The target is a muconolactone isomerase domain-containing protein from Bacteroidota, possibly one domain of it.

Target sequence: MKRIFVDISSDLNRVNNLQELLPKQLEAANVMKEQGVLEHVFVKSGGTGAVLIFKDVEEHTVKELVATLPLAPYFGTIAVNLVEKSF

Starting nanobody, numbered sequentially along the chain: DVQLVESGGGLVQPGGSLRLSCAASGRTVSDSVSGWFRQAPGKAREFVVAIFGGGNTYDAVSLEGRFTISRDNAKNTVYLQINSLRPEDTAVYYCASDGFFAGFVVDLGEAFDYWGQGTLVTVSS

Computed backbone of the complex, before any changes:
Amino acid sequence: MKRIFVDISSDLNRVNNLQELLPKQLEAANVMKEQGVLEHVFVKSGGTGAVLIFKDVEEHTVKELVATLPLAPYFGTIAVNLVEKSF
Amino acid sequence: DVQLVESGGGLVQPGGSLRLSCAASGRTVSDSVSGWFRQAPGKAREFVVAIFGGGNTYDAVSLEGRFTISRDNAKNTVYLQINSLRPEDTAVYYCASDGFFAGFVVDLGEAFDYWGQGTLVTVSS
């Protein structure tokens, strides 16, 4: 089954307005989860980034969703790949 | 293994202050996210405040800044200062460590690896 794999680096210590942005970020992530497009989230050890697995959504749409996240200006590297779930 | 031991709970008067301690062993608190949660009788456990490895803090807006987290790295201890106590602050307070935040965890209570057993704070009415 097709999935969109997203690999994001981030460092929340760099976010100057974390108190304002983090609640908005978590709300946006919850919306994607409730819509059924964000299937899995894996947080990298030490909170240095995340791996997101999207399903039932096109790669272009995933790129737009990620780019509009409240914390997106503070993301480091972002890699987006179409993948097939083997098992 | 990692152990977190909370202390400093007790009975306090409304308007009072209290400082809770969370002594950690088996892991250093300075390099990770530490946090405080609380659970009032009959309610879900709720997030109170967290401190990040770089010293930034994040607190629940509904608590109006009355809760301040701090860390003493030499003692490997995290603190919670609670001011202007109200009867609704009555709860068991839990320390949590090794938080893995990247801005995508919907339930903050699932974002920590280790938990203490809790310390009871009772605010008289």
């Amino acid at each position: 089954m097709k999935r969109i794999f997203v690999d994001i680096s981030s460092d929340l210590n760099r976010v100057n307005n974390l108190q304002e942005l983090l609640p908005k970020q978590l709300e946006a992530a919850n919306v994607m989860k409730e819509q059924g497009v964000l299937e899995h989230v894996f947080v990298k050890s030490g909170g240095t980034g995340a791996v997101l697995i999207f399903k039932d959504v096109e790669e272009h749409t995933v790129k737009e969703l990620v780019a509009t996240l409240p914390l997106a200006p503070y993301f480091g590297t972002i890699a987006v790949n179409l993948v097939e779930k083997s098992f | 293994d990692v152990q977190l031991v909370e202390s400093g709970g007790g009975l306090v008067q409304p308007g009072g202050s209290l400082r809770l301690s969370c002594a950690a062993s088996g892991r250093t608190v300075s390099d990770s996210v530490s946090g405080w949660f609380r659970q009032a009788p009959g309610k879900a456990r709720e997030f109170v405040v967290a401190i990040f490895g770089g010293g930034n803090t994040y607190d629940a807006v509904s608590l109006e800044g009355r809760f301040t987290i701090s860390r003493d790295n030499a003692k490997n201890t995290v603190y919670l200062q609670i001011n202007s106590l109200r009867p609704e602050d009555t709860a068991v307070y839990y320390c949590a460590s090794d938080g893995f935040f990247a801005g995508f965890v919907v339930d903050l209570g699932e974002a920590f690896d280790y938990w203490g057993q809790g310390t009871l704070v009772t605010v008289s009415s």

Every structure and every effect on binding below is computed, a prediction model's judgment of the interface rather than a measurement.

The first candidate swaps F52Y in the binder's CDR2 and F104P in CDR3, and is far less likely to bind, by the model. In the starting design, F52 rests on target L12 and L18, while F104 fills a hydrophobic pocket of target I8, V41, A50, L52, L69 and F75. The candidate has no reliable pose. Proline probably cannot fill that pocket, though the new hydroxyl at 52 may also cost something. The start remains the incumbent.

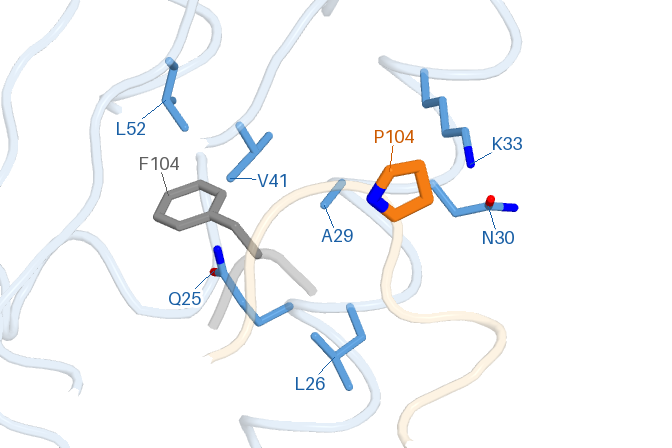
F104P laid onto the earlier pose near target Q25, A29, V41 and L52, with the old side chain gray, the new one orange and target residues blue. Each close-up shows one of several predicted models, with close polar atoms joined by dashes; the discussion ignores those that don't recur across predictions.

G103V with F104V, both in CDR3, is predicted to be very harmful. In the incumbent, G103 hydrogen-bonds through its backbone to target Q25; with the valines, the model cannot place the binder confidently. Added bulk at 103 and lost bulk at 104 are both plausible causes.

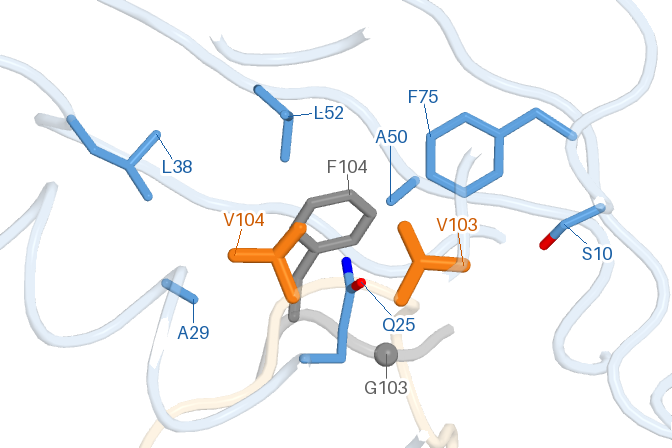
G103V and F104V with target Q25, A50, L52 and F75.

With G103D alone, binding is much less likely, by the model. No dependable pose remains to show a bond to target Q25. Since nothing else changes, the loop may need glycine's small size or backbone freedom here, and may also tolerate a charge poorly.

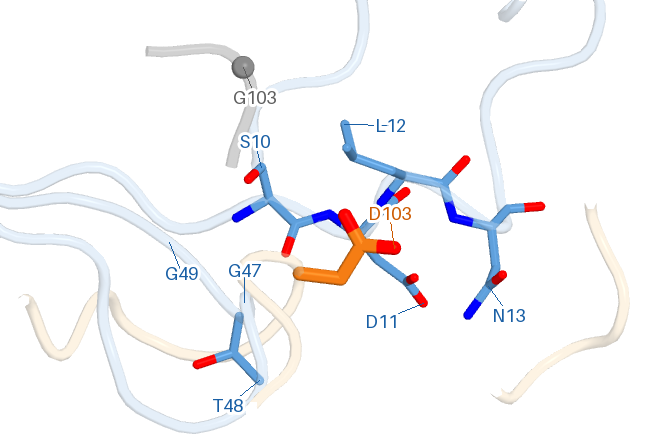
G103D laid onto the earlier pose, near target S10, D11, L12 and N13.

The CDR3 pair A102S and G109E is predicted to be helpful. A102 lies against target G49, whereas the slightly larger, polar serine meets target V43 on a strand. Position 109 makes no lasting target contact before or after. That points toward serine, but an indirect effect of the glutamate cannot be excluded. Both swaps enter the incumbent.

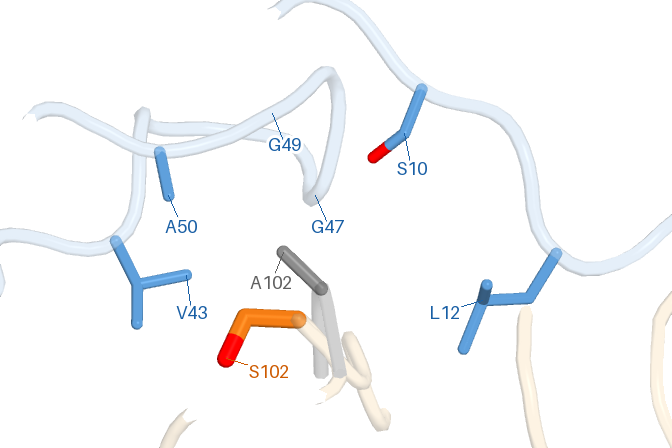
A102S with target V43, G49 and A50.

Next comes S102W, which the model makes less likely to bind. The tryptophan leaves target V43 for L22, and the binder's neighboring F101 gains contacts with target S10, G47 and G49. The large ring seems to rearrange the loop, and the new contacts do not compensate. Serine stays.

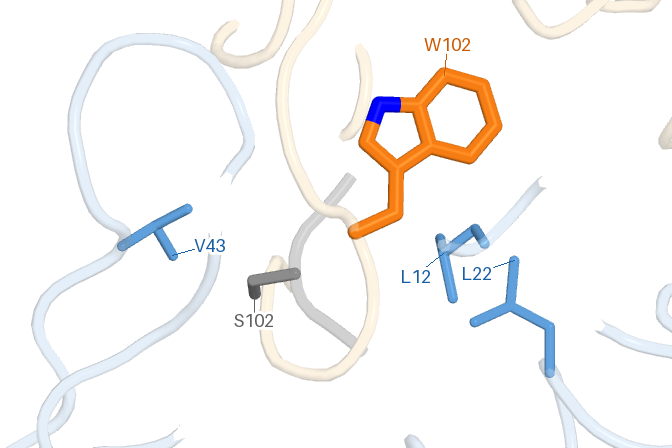
S102W with target L12, L22 and V43.

In CDR2, G54T with T57P is predicted to be harmful. G54 makes a backbone hydrogen bond to target N13, which threonine replaces with simple packing. Position 57 only grazes target Q19 either way. The lost bond is a reasonable suspect, although proline may also constrain the loop unfavorably.

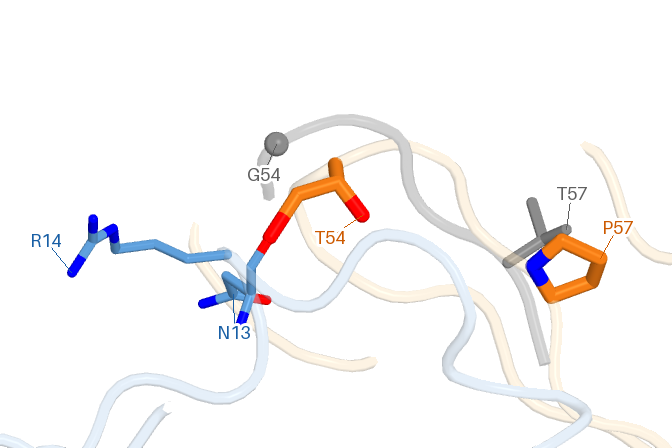
G54T and T57P with target N13 and R14.

G53K in CDR2 with D107N in CDR3 is predicted to be harmless, with no clear gain. The backbone bond from G53 to target N13 gives way to a glancing contact, and 107 has no stable contact as either residue. Meanwhile, binder V106 settles against target A29 and binder L108 against target L26. Losses and gains may cancel, and the incumbent is unchanged.

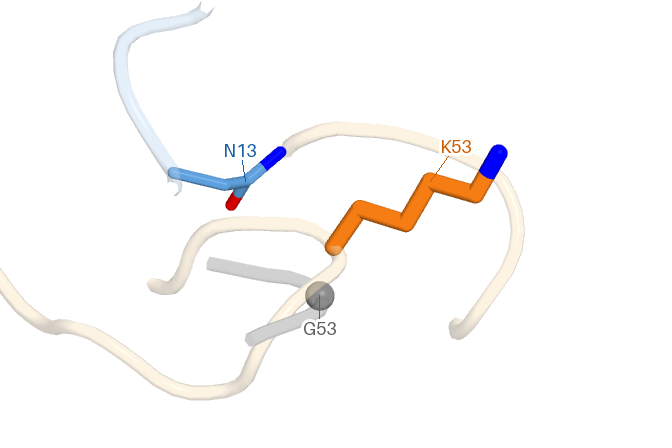
G53K with target N13.

V106P, in CDR3, makes the candidate more likely to bind, by the model. Valine only brushes target L26 and N30, but proline sits against A29 and N30 on that helix, and binder L108 picks up target L26. The ring probably holds the loop in a shape that suits the helix face. This candidate becomes the incumbent.

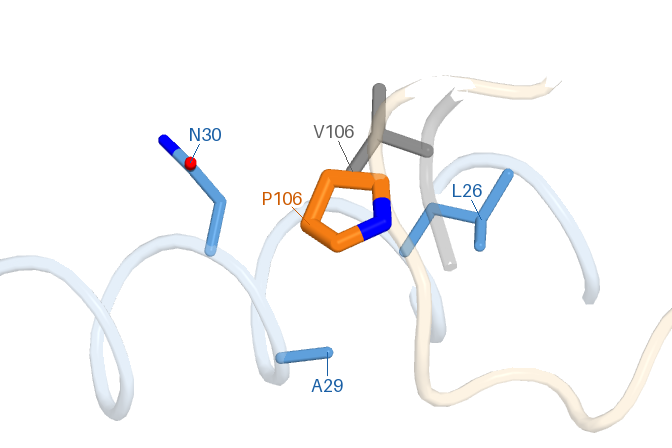
V106P with target L26, A29 and N30.

The CDR2 swaps Y58T and D59W are predicted to be strongly harmful. Y58 spreads across target Q19, L22 and P23; threonine contacts L18 and L22 and hydrogen-bonds to Q19, but misses P23. W59 keeps the backbone bond to Q19 and trades aspartate's side-chain bond for packing. Binder G55 gains a backbone bond to target N13, while F100 loses target G47. Either the reduced helix coverage or the loss of aspartate could be responsible.

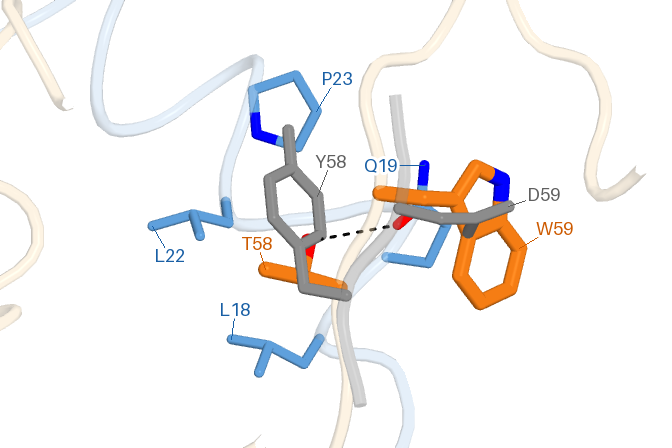
Y58T and D59W with target L18, Q19, L22 and P23.

A candidate carrying Y58L and S102A is far less likely to bind, by the model. Leucine retains target Q19 and L22 but again misses P23. Alanine lies on target G49 and A50, where the incumbent's serine only skims S10, V41, V43 and A50. CDR3 also loosens: F100 loses target G47, P106 loses N30 and L108 loses L26. A broad ring at 58 may matter, but the return to alanine confounds the test.

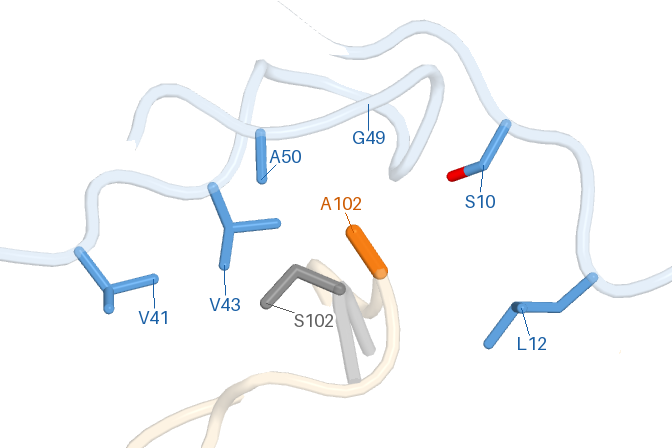
S102A with target V43, G49 and A50.

Combining N56W in CDR2 with S102G is predicted to do major harm. In the incumbent, N56 hydrogen-bonds to the backbone of target V15; the candidate has no trustworthy pose. Tryptophan is a bulky substitute for that small amide, and glycine may leave CDR3 too flexible. The two effects cannot be separated.

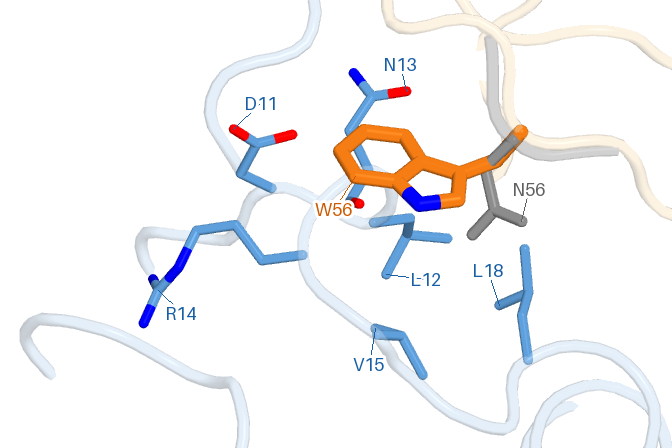
N56W laid onto the earlier pose, near target N13, R14 and V15.

F52L with G103I leaves binding much less likely, by the model. Leucine keeps target L12 and L18 and adds N13. Isoleucine preserves the backbone bond to target Q25 and packs against L12, L22, Q25, L71 and F75. Binder F101 also gains target L12. However, F104 loses target F75 and picks up A29, F100 loses G46, and P106 loses N30. A side chain at 103 may be pushing F104 out of position, which would explain why extra contacts do not help.

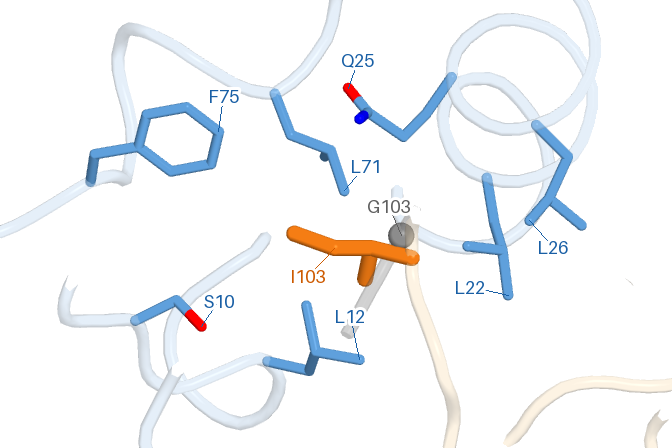
G103I with target L12, L22, Q25, L71 and F75.

The swaps G103T and F104L are predicted to be very harmful together. The model finds no convincing pose, so neither the bond to target Q25 nor the pocket packing can be traced. Leucine is hydrophobic but lacks the flat ring, and threonine again replaces the sensitive glycine. Either might be enough.

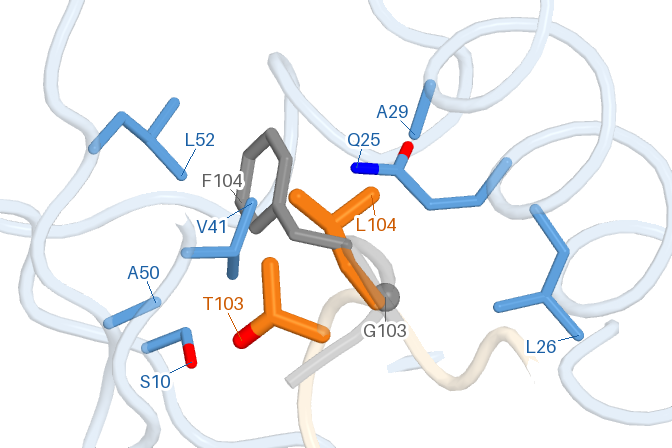
G103T and F104L with target Q25, V41, A50 and L52.

With G53Y and L108V, the binder is far less likely to bind, by the model. G53 has only slight contact with target N13, whereas tyrosine packs against it and hydrogen-bonds to target D11. The shorter valine no longer reaches target L26, and P106 loses N30. A weaker hold on the helix may outweigh the new bond, though the tyrosine could itself shift the binder.

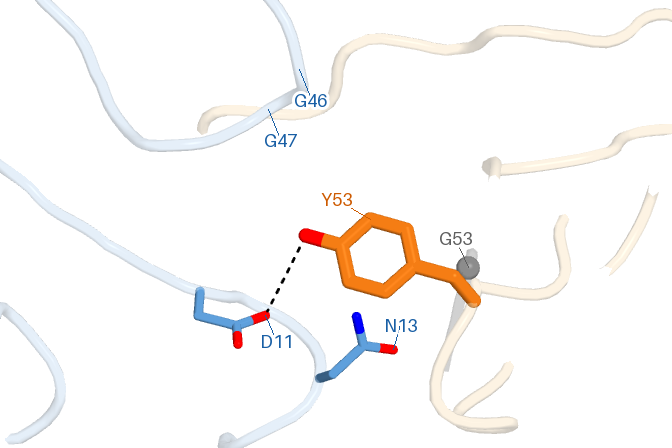
G53Y with target D11 and N13.

For S102G with L108W, the prediction is severe harm. Glycine, like serine, makes only light contacts, here with target S10, V43 and G49. Tryptophan moves from target L26 to L22. Binder N56 gains a backbone bond to target N13 and F101 gains L12, while F100 loses G47. Both a smaller and a larger residue at 108 have now lost L26, suggesting that leucine fits there, although neither is tested alone.

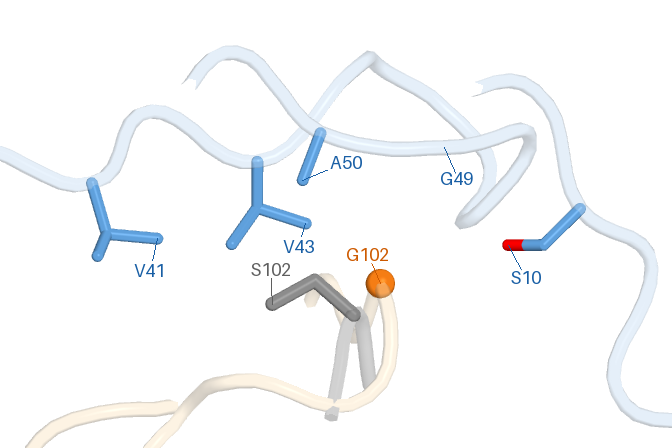
S102G with target S10, V43 and G49.

F52L paired with F100L in CDR3 is predicted to be helpful. Binder L52 again adds target N13 to L12 and L18. L100 keeps target V43 and G46 while giving up G47. Both sites evidently accept a smaller aliphatic side chain, but the contacts do not reveal which swap helps. The result also points to G103I as the likelier problem in the earlier F52L candidate. Both leucines join the incumbent.

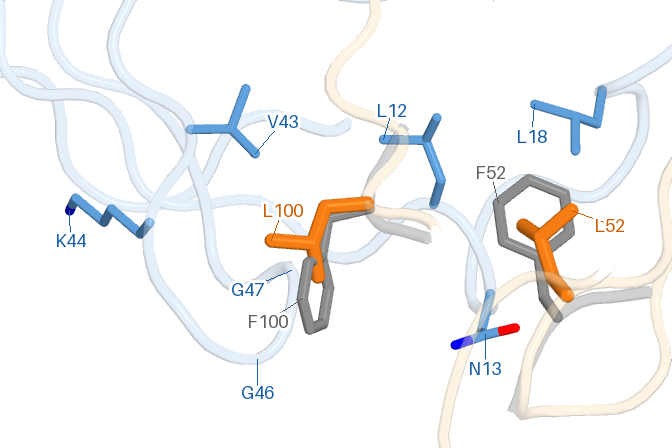
F52L and F100L with target L12, N13, L18, V43 and G46.

Exchanging aromatics with Y58F and F104Y makes binding far less likely, by the model. No confident placement is found for either ring. F104Y would bring a hydroxyl into the nonpolar pocket around target I8, V41 and L52, probably a costly burial. Y58F removes a hydroxyl from the ring lying on target Q19, L22 and P23, which may also contribute. The incumbent stands.

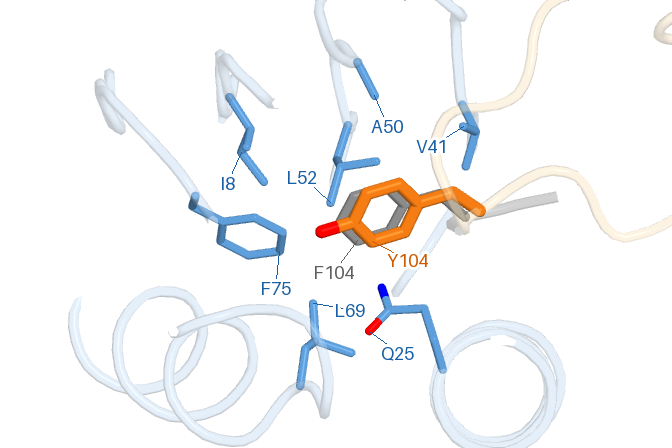
F104Y with target I8, V41, A50, L52, L69 and F75.

The best design carries F52L, F100L, A102S, V106P and G109E. It has a confident predicted interface and is far more likely to bind than the start, by the model.

Final sequence: DVQLVESGGGLVQPGGSLRLSCAASGRTVSDSVSGWFRQAPGKAREFVVAILGGGNTYDAVSLEGRFTISRDNAKNTVYLQINSLRPEDTAVYYCASDGLFSGFVPDLEEAFDYWGQGTLVTVSS

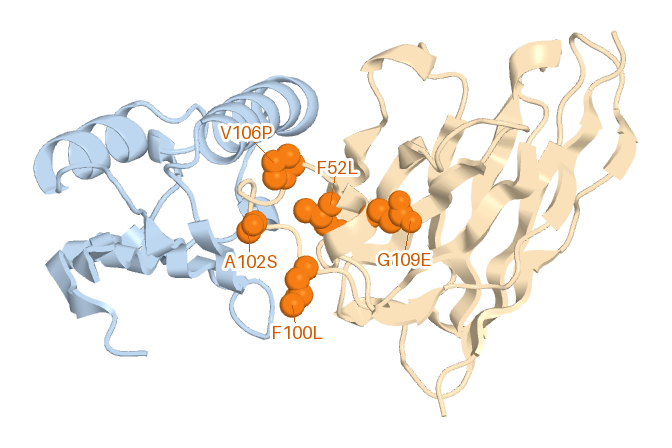
The final complex, with the target pale blue, the binder pale orange and side chains that differ from the start as orange spheres.

Against this target, the predictions favor a CDR3 with phenylalanine at 104 in the hydrophobic pocket, preceded by glycine at 103 bonding to target Q25. They favor a small residue at 102, serine in the best design, near target V43, with leucine at 100 on V43 and G46. Along the target helix, F101 meets L22, proline at 106 fits A29 and N30, and leucine at 108 reaches L26.

In CDR2, they favor leucine at 52 against target L12 and L18, and tyrosine at 58 across Q19, L22 and P23. G54 and N56 supply hydrogen bonds to target N13, and D59 to Q19.

The predictions most directly disfavor aspartate at 103 and tryptophan at 102. Paired swaps also argue against other side chains at 103, replacing F104 or Y58, and resizing L108. Added contacts appear to be worth little when they disturb the fit of CDR3 in the pocket and along the helix.